# A nanobody against the albumin domain of bovine vitamin D-binding protein

The starting design was a nanobody seated against helices and a loop in the albumin domain of bovine vitamin D-binding protein.

Target sequence: FSLLTIMTNRICSQYAAYGKEKSRLSHLIKFAQKVPTAHLEDVLPLAEDITTILSKCCDSVSEDCIKELPEYAVKLCDNLSTKNSKFKDCCQEKTPMEIFVCAYFMPASPNPELPDVKLPMNKDVCDEGNTKVLDQYIFELSRKTQIPEVFLTKILESTLKSLDECCHSESSTACLNAKGPQLTR

Starting nanobody: QVQLQESGGGLVQAGGSLRLSCTTSGFGYLFGEVSWFRQAPGEEREFVGAIRNVTGSTDYADSVKGRFTISRDNAKNTFYLQMNSLKTEDTAVYYCARTSLRGGELYIRVWGQGTQVTVSS

Computed backbone of the complex, before any changes:
Amino acid sequence: FSLLTIMTNRICSQYAAYGKEKSRLSHLIKFAQKVPTAHLEDVLPLAEDITTILSKCCDSVSEDCIKELPEYAVKLCDNLSTKNSKFKDCCQEKTPMEIFVCAYFMPASPNPELPDVKLPMNKDVCDEGNTKVLDQYIFELSRKTQIPEVFLTKILESTLKSLDECCHSESSTACLNAKGPQLTR
Amino acid sequence: QVQLQESGGGLVQAGGSLRLSCTTSGFGYLFGEVSWFRQAPGEEREFVGAIRNVTGSTDYADSVKGRFTISRDNAKNTFYLQMNSLKTEDTAVYYCARTSLRGGELYIRVWGQGTQVTVSS
Repeated sequence: FSLLTIMTNRICSQYAAYGKEKSRLSHLIKFAQKVPTAHLEDVLPLAEDITTILSKCCDSVSEDCIKELPEYAVKLCDNLSTKNSKFKDCCQEKTPMEIFVCAYFMPASPNPELPDVKLPMNKDVCDEGNTKVLDQYIFELSRKTQIPEVFLTKILESTLKSLDECCHSESSTACLNAKGPQLTR
Repeated sequence: QVQLQESGGGLVQAGGSLRLSCTTSGFGYLFGEVSWFRQAPGEEREFVGAIRNVTGSTDYADSVKGRFTISRDNAKNTFYLQMNSLKTEDTAVYYCARTSLRGGELYIRVWGQGTQVTVSS
């Protein structure tokens, strides 16, 4: 079996276990840690795109993923090669397949100087579909802390429970203000 | 951006069982609830039951308690309405919806397209 086939099988197995939303989140965390110099707007479409590709090709034979993932790698380079020198190196003088392999095995970067992470304390966090606020939060937390993904997902899960409590309370602003410092730790 | 699609409706005899599915599409954090409603011809939509997305806790209308069960599969982003001991009065179009309860008021954020359930005697 080729390296790409083995990688694709692992990626699809994880997708099957995670489902669509958790897979999107996992890729967002990975990008935040590999390319901490990028902004959310650079990486969020990439995390959504790979998740959409996997949602289609992982139900098929792995051959469809083998075709789609190298093409996706070109988009990675378009968005990220100017944001990170190690990523730029992955993109130089390589085929699309070689780019994907290089990006897949790219380690998390050393922790740069980044500002403290803050969760917005207004009722906008309670709005249905305000995904950007929480995506920004986990992106910032992931690149700032550089802790393993499993702990970041636990932190997010705890945060979602606290926000759900506050957003269903009669005084959501007061609830959010009381819980805010705990959620940013 | 989050959309809902129901499936699993059909014709079933009284006393029978049917399982409806509500699959979410698009990306987003799922605060609040996924709720099921139904609408018989000439009637207003009525609440059937709900599941809180984060905790998984459920609530049901009195007319279906003990007969209907709501569950979820987070890996598939799918919610289920298991309907047992069906009666002819359960005949309706069934809708799933993204809902939230704020200050005791129910807010409907997104409706599904509906699936027909017909219970024959």

All structures and outcomes here were computed predictions, not measurements, and real binding may differ. Numbering runs sequentially along each chain, and residues are the binder's unless marked as the target's.

In CDR1, F27 lay against target K20, R24, E48 and T51, while Y29 and F31 met target L134 and L160. R52 in CDR2 formed a salt bridge with target D164, and R98 and R102 in CDR3 paired with target E128 and D127, respectively. Each mutant was built on the incumbent, the best design so far, and compared with it.

## The flanks of CDR1 and CDR2

The first replacement was E to A at position 33, where the glutamate had no lasting contact. The variant brought no predicted gain or loss and was set aside. Alanine made no steady contact either, which probably explained the indifference.

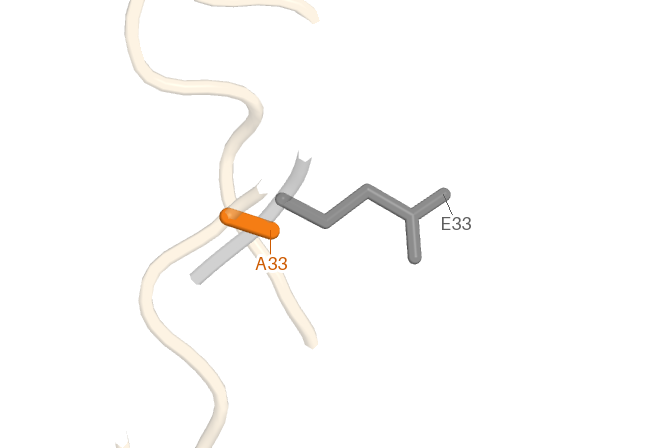
E to A at position 33, with the old side chain gray and the new orange; target residues, blue in close-ups, were too distant to draw. The close-ups each come from a single predicted structure, whose polar contacts are dashed; the text goes by what most predictions agree on, which may be fewer bonds.

The next mutant combined G to Y at position 32, E to A at 33 and S to K at 57. Only G32 had grazed the target, at D164 and H168. I read the prediction as a large gain for binding, and this became the incumbent. The pose shifted, K57 formed a salt bridge with target E165, and Y29 hydrogen-bonded to the backbone of target C126. Charge pairing may have helped, though no replacement could be credited alone.

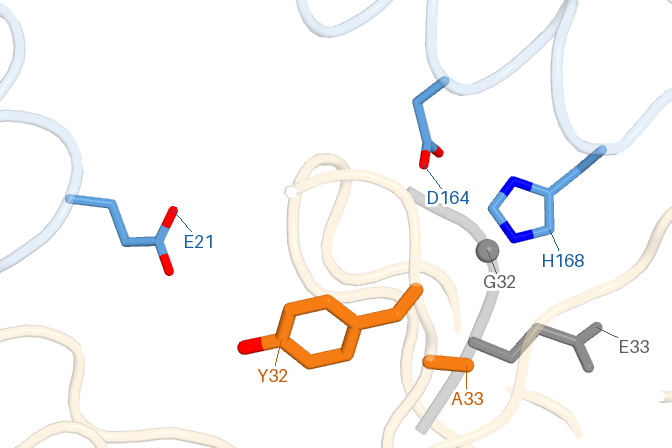
G to Y at position 32 and E to A at 33, with target E21, D164 and H168.

## CDR1 and its neighbouring loops

F to L at position 27, F to K at 31 and G to R at 103 came together. F27 had retained its starting contacts, F31 had nestled against target L134, L160 and L163, and G103 had skimmed target S169 and E170. Against the incumbent, predicted affinity fell sharply. No reliable pose emerged, perhaps because a charge among leucines is costly.

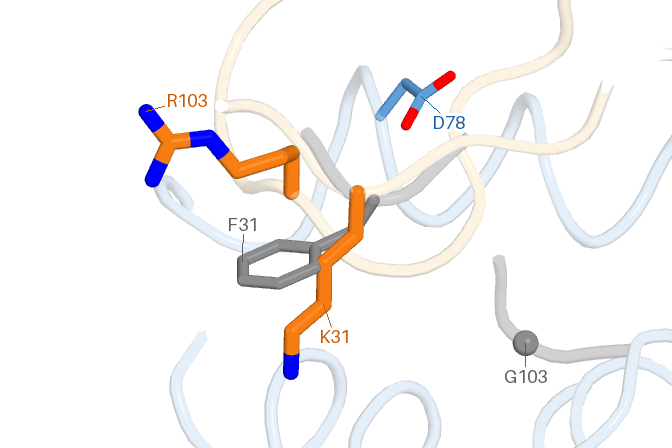
F to K at position 31 and G to R at 103, with target D78 and the old binder overlaid on the new pose.

Another mutant carried L to I at position 30, A to P at 33 and N to L at 53. L30 had touched target E21 and L160, N53 had brushed target E21, and A33 had no steady partner. This variant was dropped, with far weaker predicted binding. Its placement was uncertain; proline may have distorted CDR1.

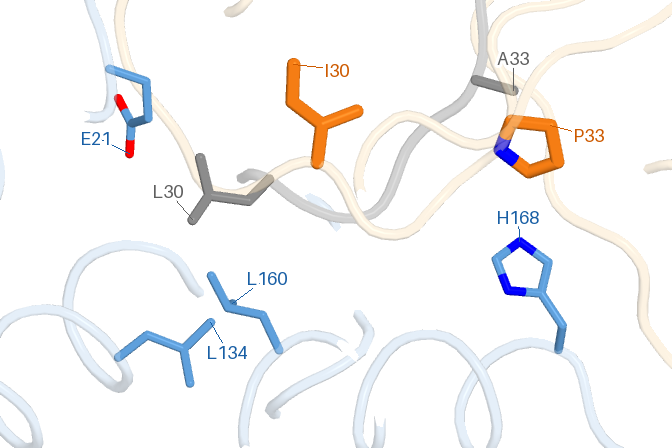
L to I at position 30 and A to P at 33, with target E21, L134, L160 and H168.

G to W at position 26, G to T at 28 and L to Q at 101 altered light contacts with target K20, T131 and H168, respectively. As I saw it, this was a modelled loss for binding. W26 settled against target G19 and K20, but F27 lost target K20, R24 and E48, suggesting that added bulk displaced it.

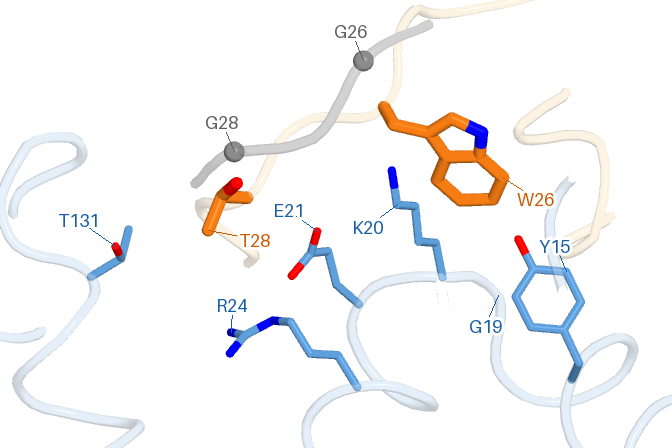
G to W at position 26 and G to T at 28, with target G19, K20, E21 and T131 and the old binder overlaid on the new pose.

## Around the target's 157–168 helix

Next came V to W at position 54, L to Y at 101 and Y to R at 107. V54 had rested on target L160, K161 and D164, L101 had grazed target C167 and H168, and Y107 had no stable contact. Predicted affinity rose over the incumbent's, and all three were carried forward. W54 additionally reached target E21 and E157, Y101 lay against target H168, and R107 stayed unengaged. The broader aromatic surfaces plausibly covered the helix better.

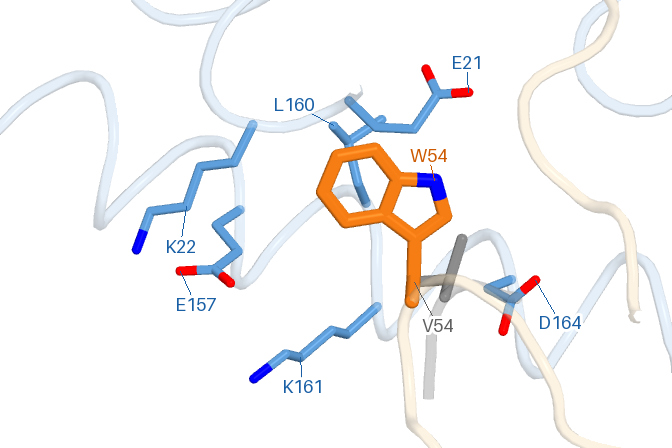
V to W at position 54, with target E21, E157, L160, K161 and D164.

Y to F at position 29, L to I at 30 and Y to F at 101 followed. Y29 had bonded to the backbone of target C126, L30 had touched target L134, and Y101 target H168. The variant was dropped, its predicted binding probably worse. Those residues kept their partners, but F29 could not hydrogen-bond, and Y32 lost its hydrogen bond to target E21. Together these losses may have mattered.

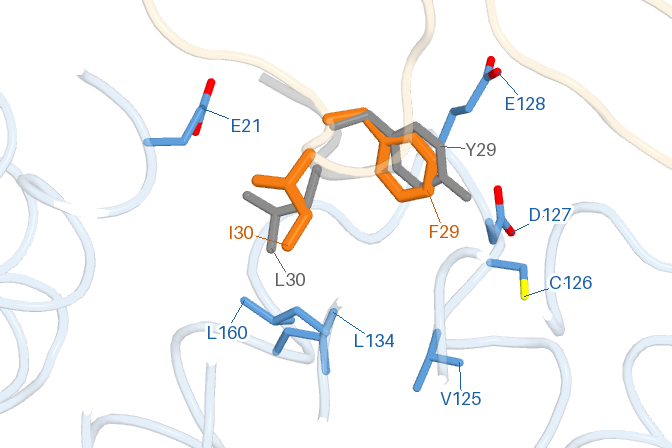
Y to F at position 29 and L to I at 30, with target C126, D127, E128, L134 and L160.

## The CDR1 aromatics

One mutant joined F to K at position 31, Y to K at 32 and A to N at 33. F31 had occupied the target's leucine patch, Y32 had bonded to target E21, and A33 had brushed target H168. I took the prediction as a large loss for binding. No dependable pose remained, again consistent with lysine suiting that patch poorly.

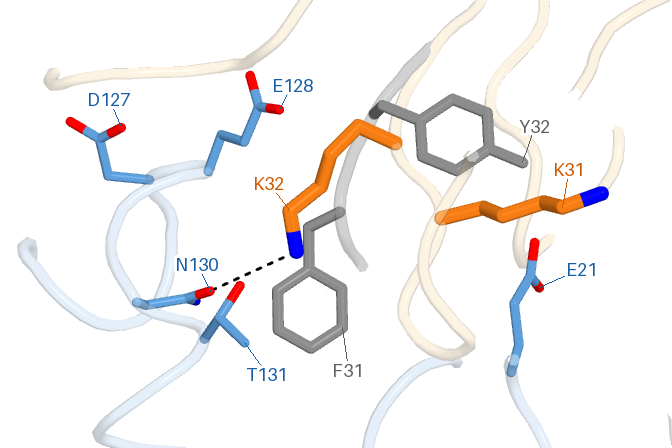
F to K at position 31 and Y to K at 32, with target E21, D127 and E128 and the old binder overlaid on the new pose.

Another combined G to D at position 26, F to D at 27 and Y to N at 32. The G26 backbone had bonded to target K20, F27 had lain on target K20, R24, E48 and T51, and Y32 had engaged target E21. Computed affinity fell far below the incumbent's. The binder could not be placed reliably; small polar side chains presumably could not replace the rings.

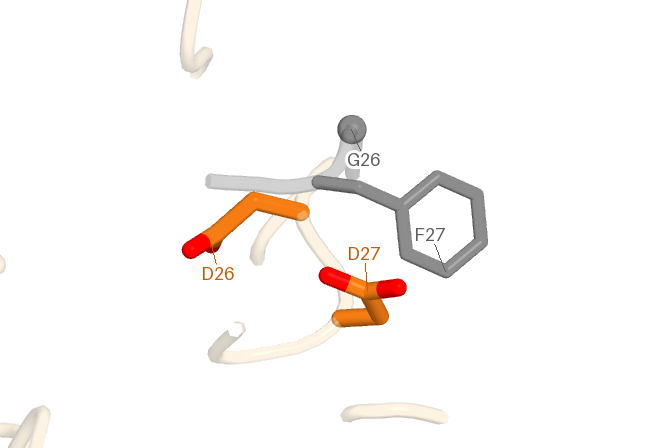
G to D at position 26 and F to D at 27, with the old binder overlaid on the new pose and no target residue near enough to draw.

G to Y at position 26, Y to R at 29 and Y to S at 101 changed residues touching target K20, C126 and H168, respectively. This variant was discarded, being expected to bind far worse. Without a trustworthy pose, contacts could not identify the cause.

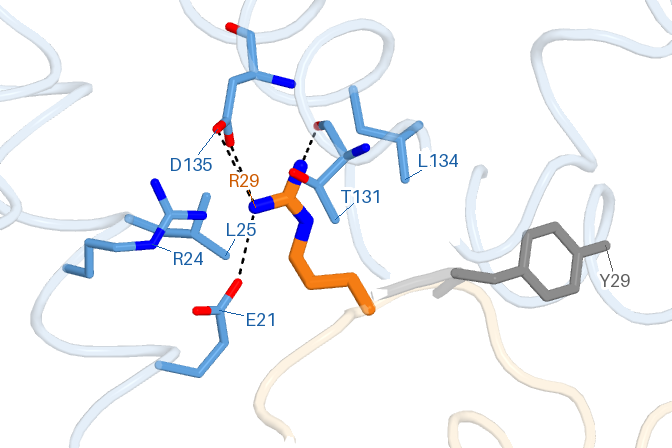
Y to R at position 29, with target E21, R24, L134 and D135 and the old binder overlaid on the new pose.

## The target's 126–128 loop and nearby helices

Y to F at position 29 and W to V at 54 were combined with R to D at 109. Y29 had lain along the target loop, W54 had covered the helix, and R109 had formed a salt bridge with target E128. To my eye, this was a large predicted loss. V54 no longer reached target E21 or E157, and D109 sat near target E128, where like charges probably repelled.

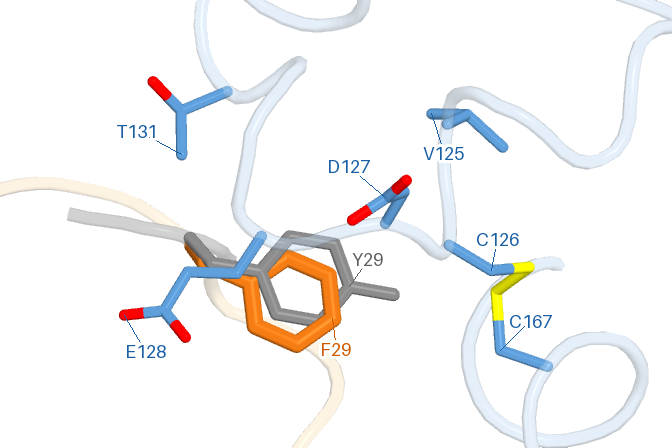
Y to F at position 29, with target C126, D127, E128 and T131.

A related mutant carried L to I at position 30, where leucine had touched target L134, again with W to V at 54 and R to D at 109. Relative to the incumbent, modelled affinity dropped steeply. I30 added target E21 and L160, but D109 again faced target E128, suggesting the same repulsion.

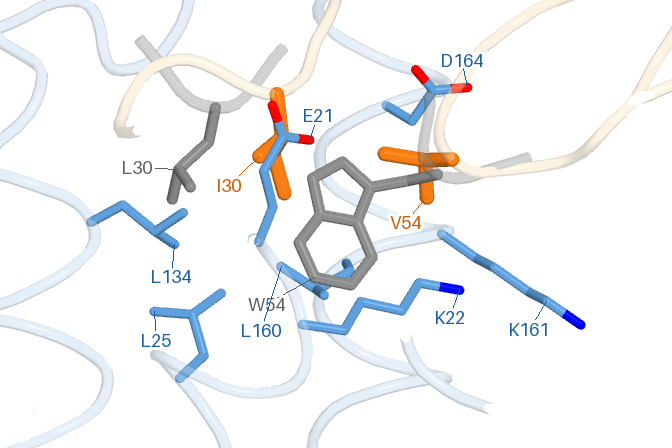
W to V at position 54 and L to I at 30, with target E21, L134, L160, K161 and D164.

Y to S at position 29, L to I at 30 and W to V at 54 altered the contacts with the target's loop, L134 and helix. The variant showed no predicted gain or loss. S29 touched only target E128, while R52 gained salt bridges with target D164 and E165, perhaps compensating. Y29 and W54 thus appeared replaceable, casting further suspicion on D109.

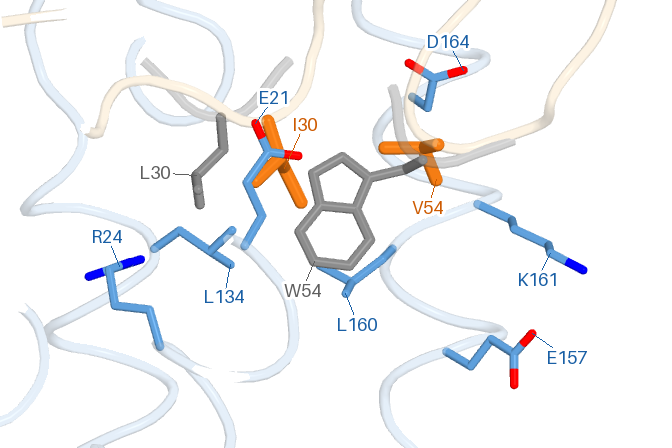
W to V at position 54 and L to I at 30, with target E21, E157, L160 and D164.

L to I at position 30 was also tried alone, beside target L134. I judged it a non-event for predicted binding. I30 only skimmed its neighbours, so close packing there seemed dispensable.

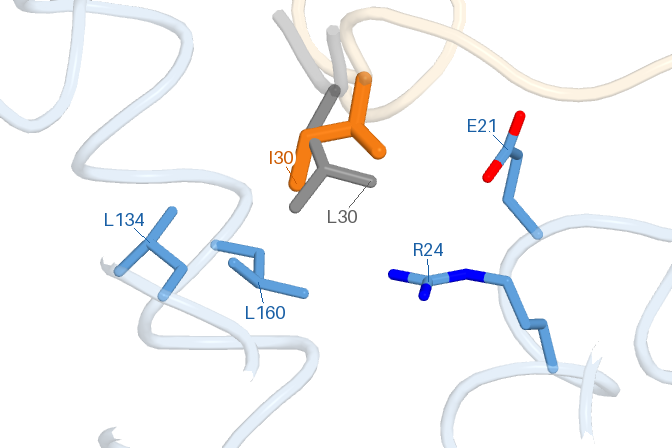
L to I at position 30, with target E21, R24, L134 and L160.

Y to G at position 32, Y to F at 101 and R to L at 109 changed the partners of target E21, H168 and E128, respectively. Compared with the incumbent, the mutant lost predicted affinity. F101 and L109 stayed in contact, but the salt bridge and the hydrogen bond to target E21 vanished, and W54 lost target K161 and D164. Glycine may have loosened CDR1.

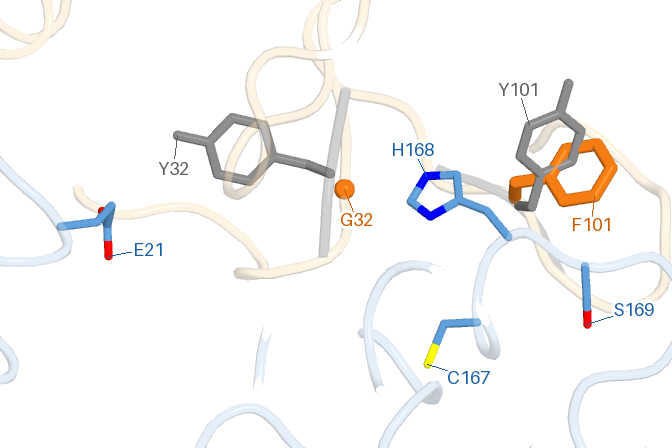
Y to F at position 101 and Y to G at 32, with target E21, C167, H168 and S169.

G to Q at position 28, R to T at 52 and W to R at 54 came next. G28 had grazed target T131, R52 had touched target H168, and W54 had spanned the helix around target K161. The variant was rejected, with much poorer predicted binding. Its pose was unresolved, so crowding by Q28 or repulsion between R54 and target K161 remained conjecture.

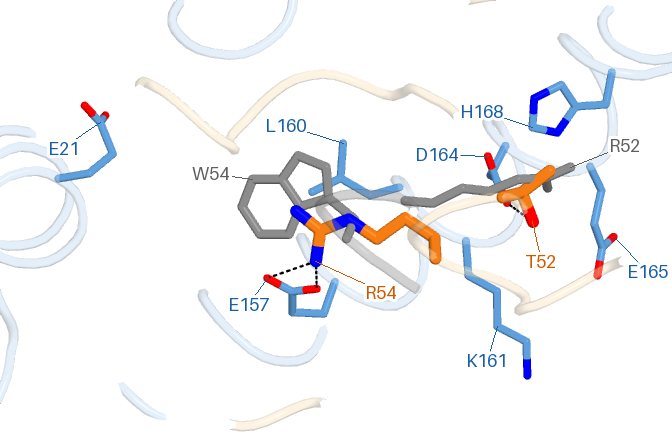
W to R at position 54 and R to T at 52, with target L160, K161, D164 and H168.

F to W at position 31, W to Y at 54 and R to K at 109 changed the contacts with the target's leucine patch, helix and E128. I saw a large computed loss for binding. The pose shifted and W31 had no steady contact, although Y54 hydrogen-bonded to target E21 and K109 kept the salt bridge. Tryptophan may have been too large for the patch.

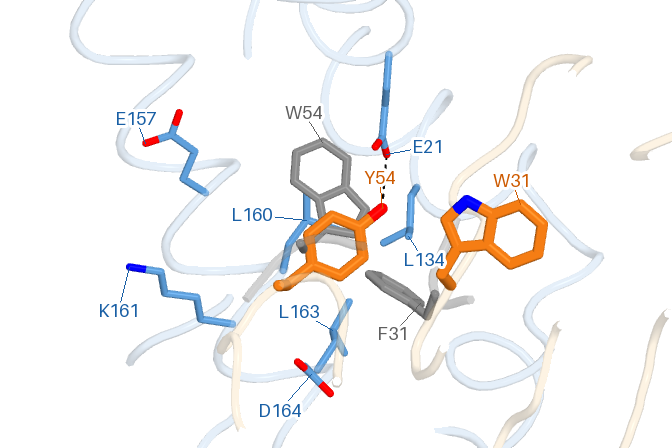
W to Y at position 54 and F to W at 31, with target E21, L134, L160, L163 and D164.

R to H at position 109 changed only the arginine paired with target E128. The mutant gained predicted affinity over the incumbent and replaced it. H109 touched target E128 without a salt bridge, and Y32 settled against target E21. A compact ring may have fitted better, though the contacts did not fully explain the gain.

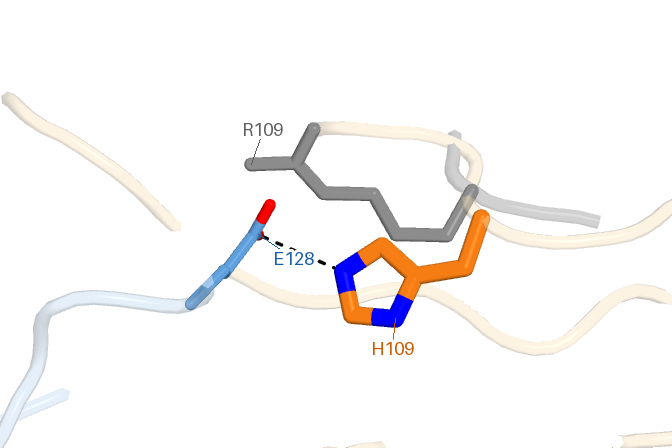
R to H at position 109, with target E128.

## The interface as a whole

That last mutant was the best overall, with far better predicted binding than the start. It carried the replacements Y32, A33, W54, K57, Y101, R107 and H109.

Final nanobody: QVQLQESGGGLVQAGGSLRLSCTTSGFGYLFYAVSWFRQAPGEEREFVGAIRNWTGKTDYADSVKGRFTISRDNAKNTFYLQMNSLKTEDTAVYYCARTSYRGGELRIHVWGQGTQVTVSS

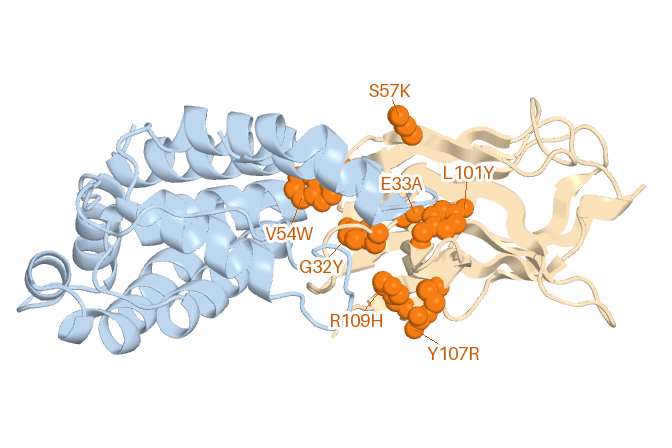
The final complex, with the target pale blue, the binder pale orange and side chains differing from the start as orange spheres.

The predictions favored an aromatic CDR1, with F27 against target K20, R24, E48 and T51, F31 among target L134, L160 and L163, and Y32 bonded to target E21. Along the helix they favored W54 and Y101, plus a positive K57 near target E165, although these arrived in groups. Histidine at 109 was the only gain isolated by a single replacement. Position 30 tolerated isoleucine, and positions 29 and 54 accepted smaller residues in one combination.

Mostly through combined replacements, the predictions argued against lysine or tryptophan at 31, losing the rings at 27 or 32, enlarging the glycines at 26 and 28, proline at 33, and an acidic residue at 109 beside target E128.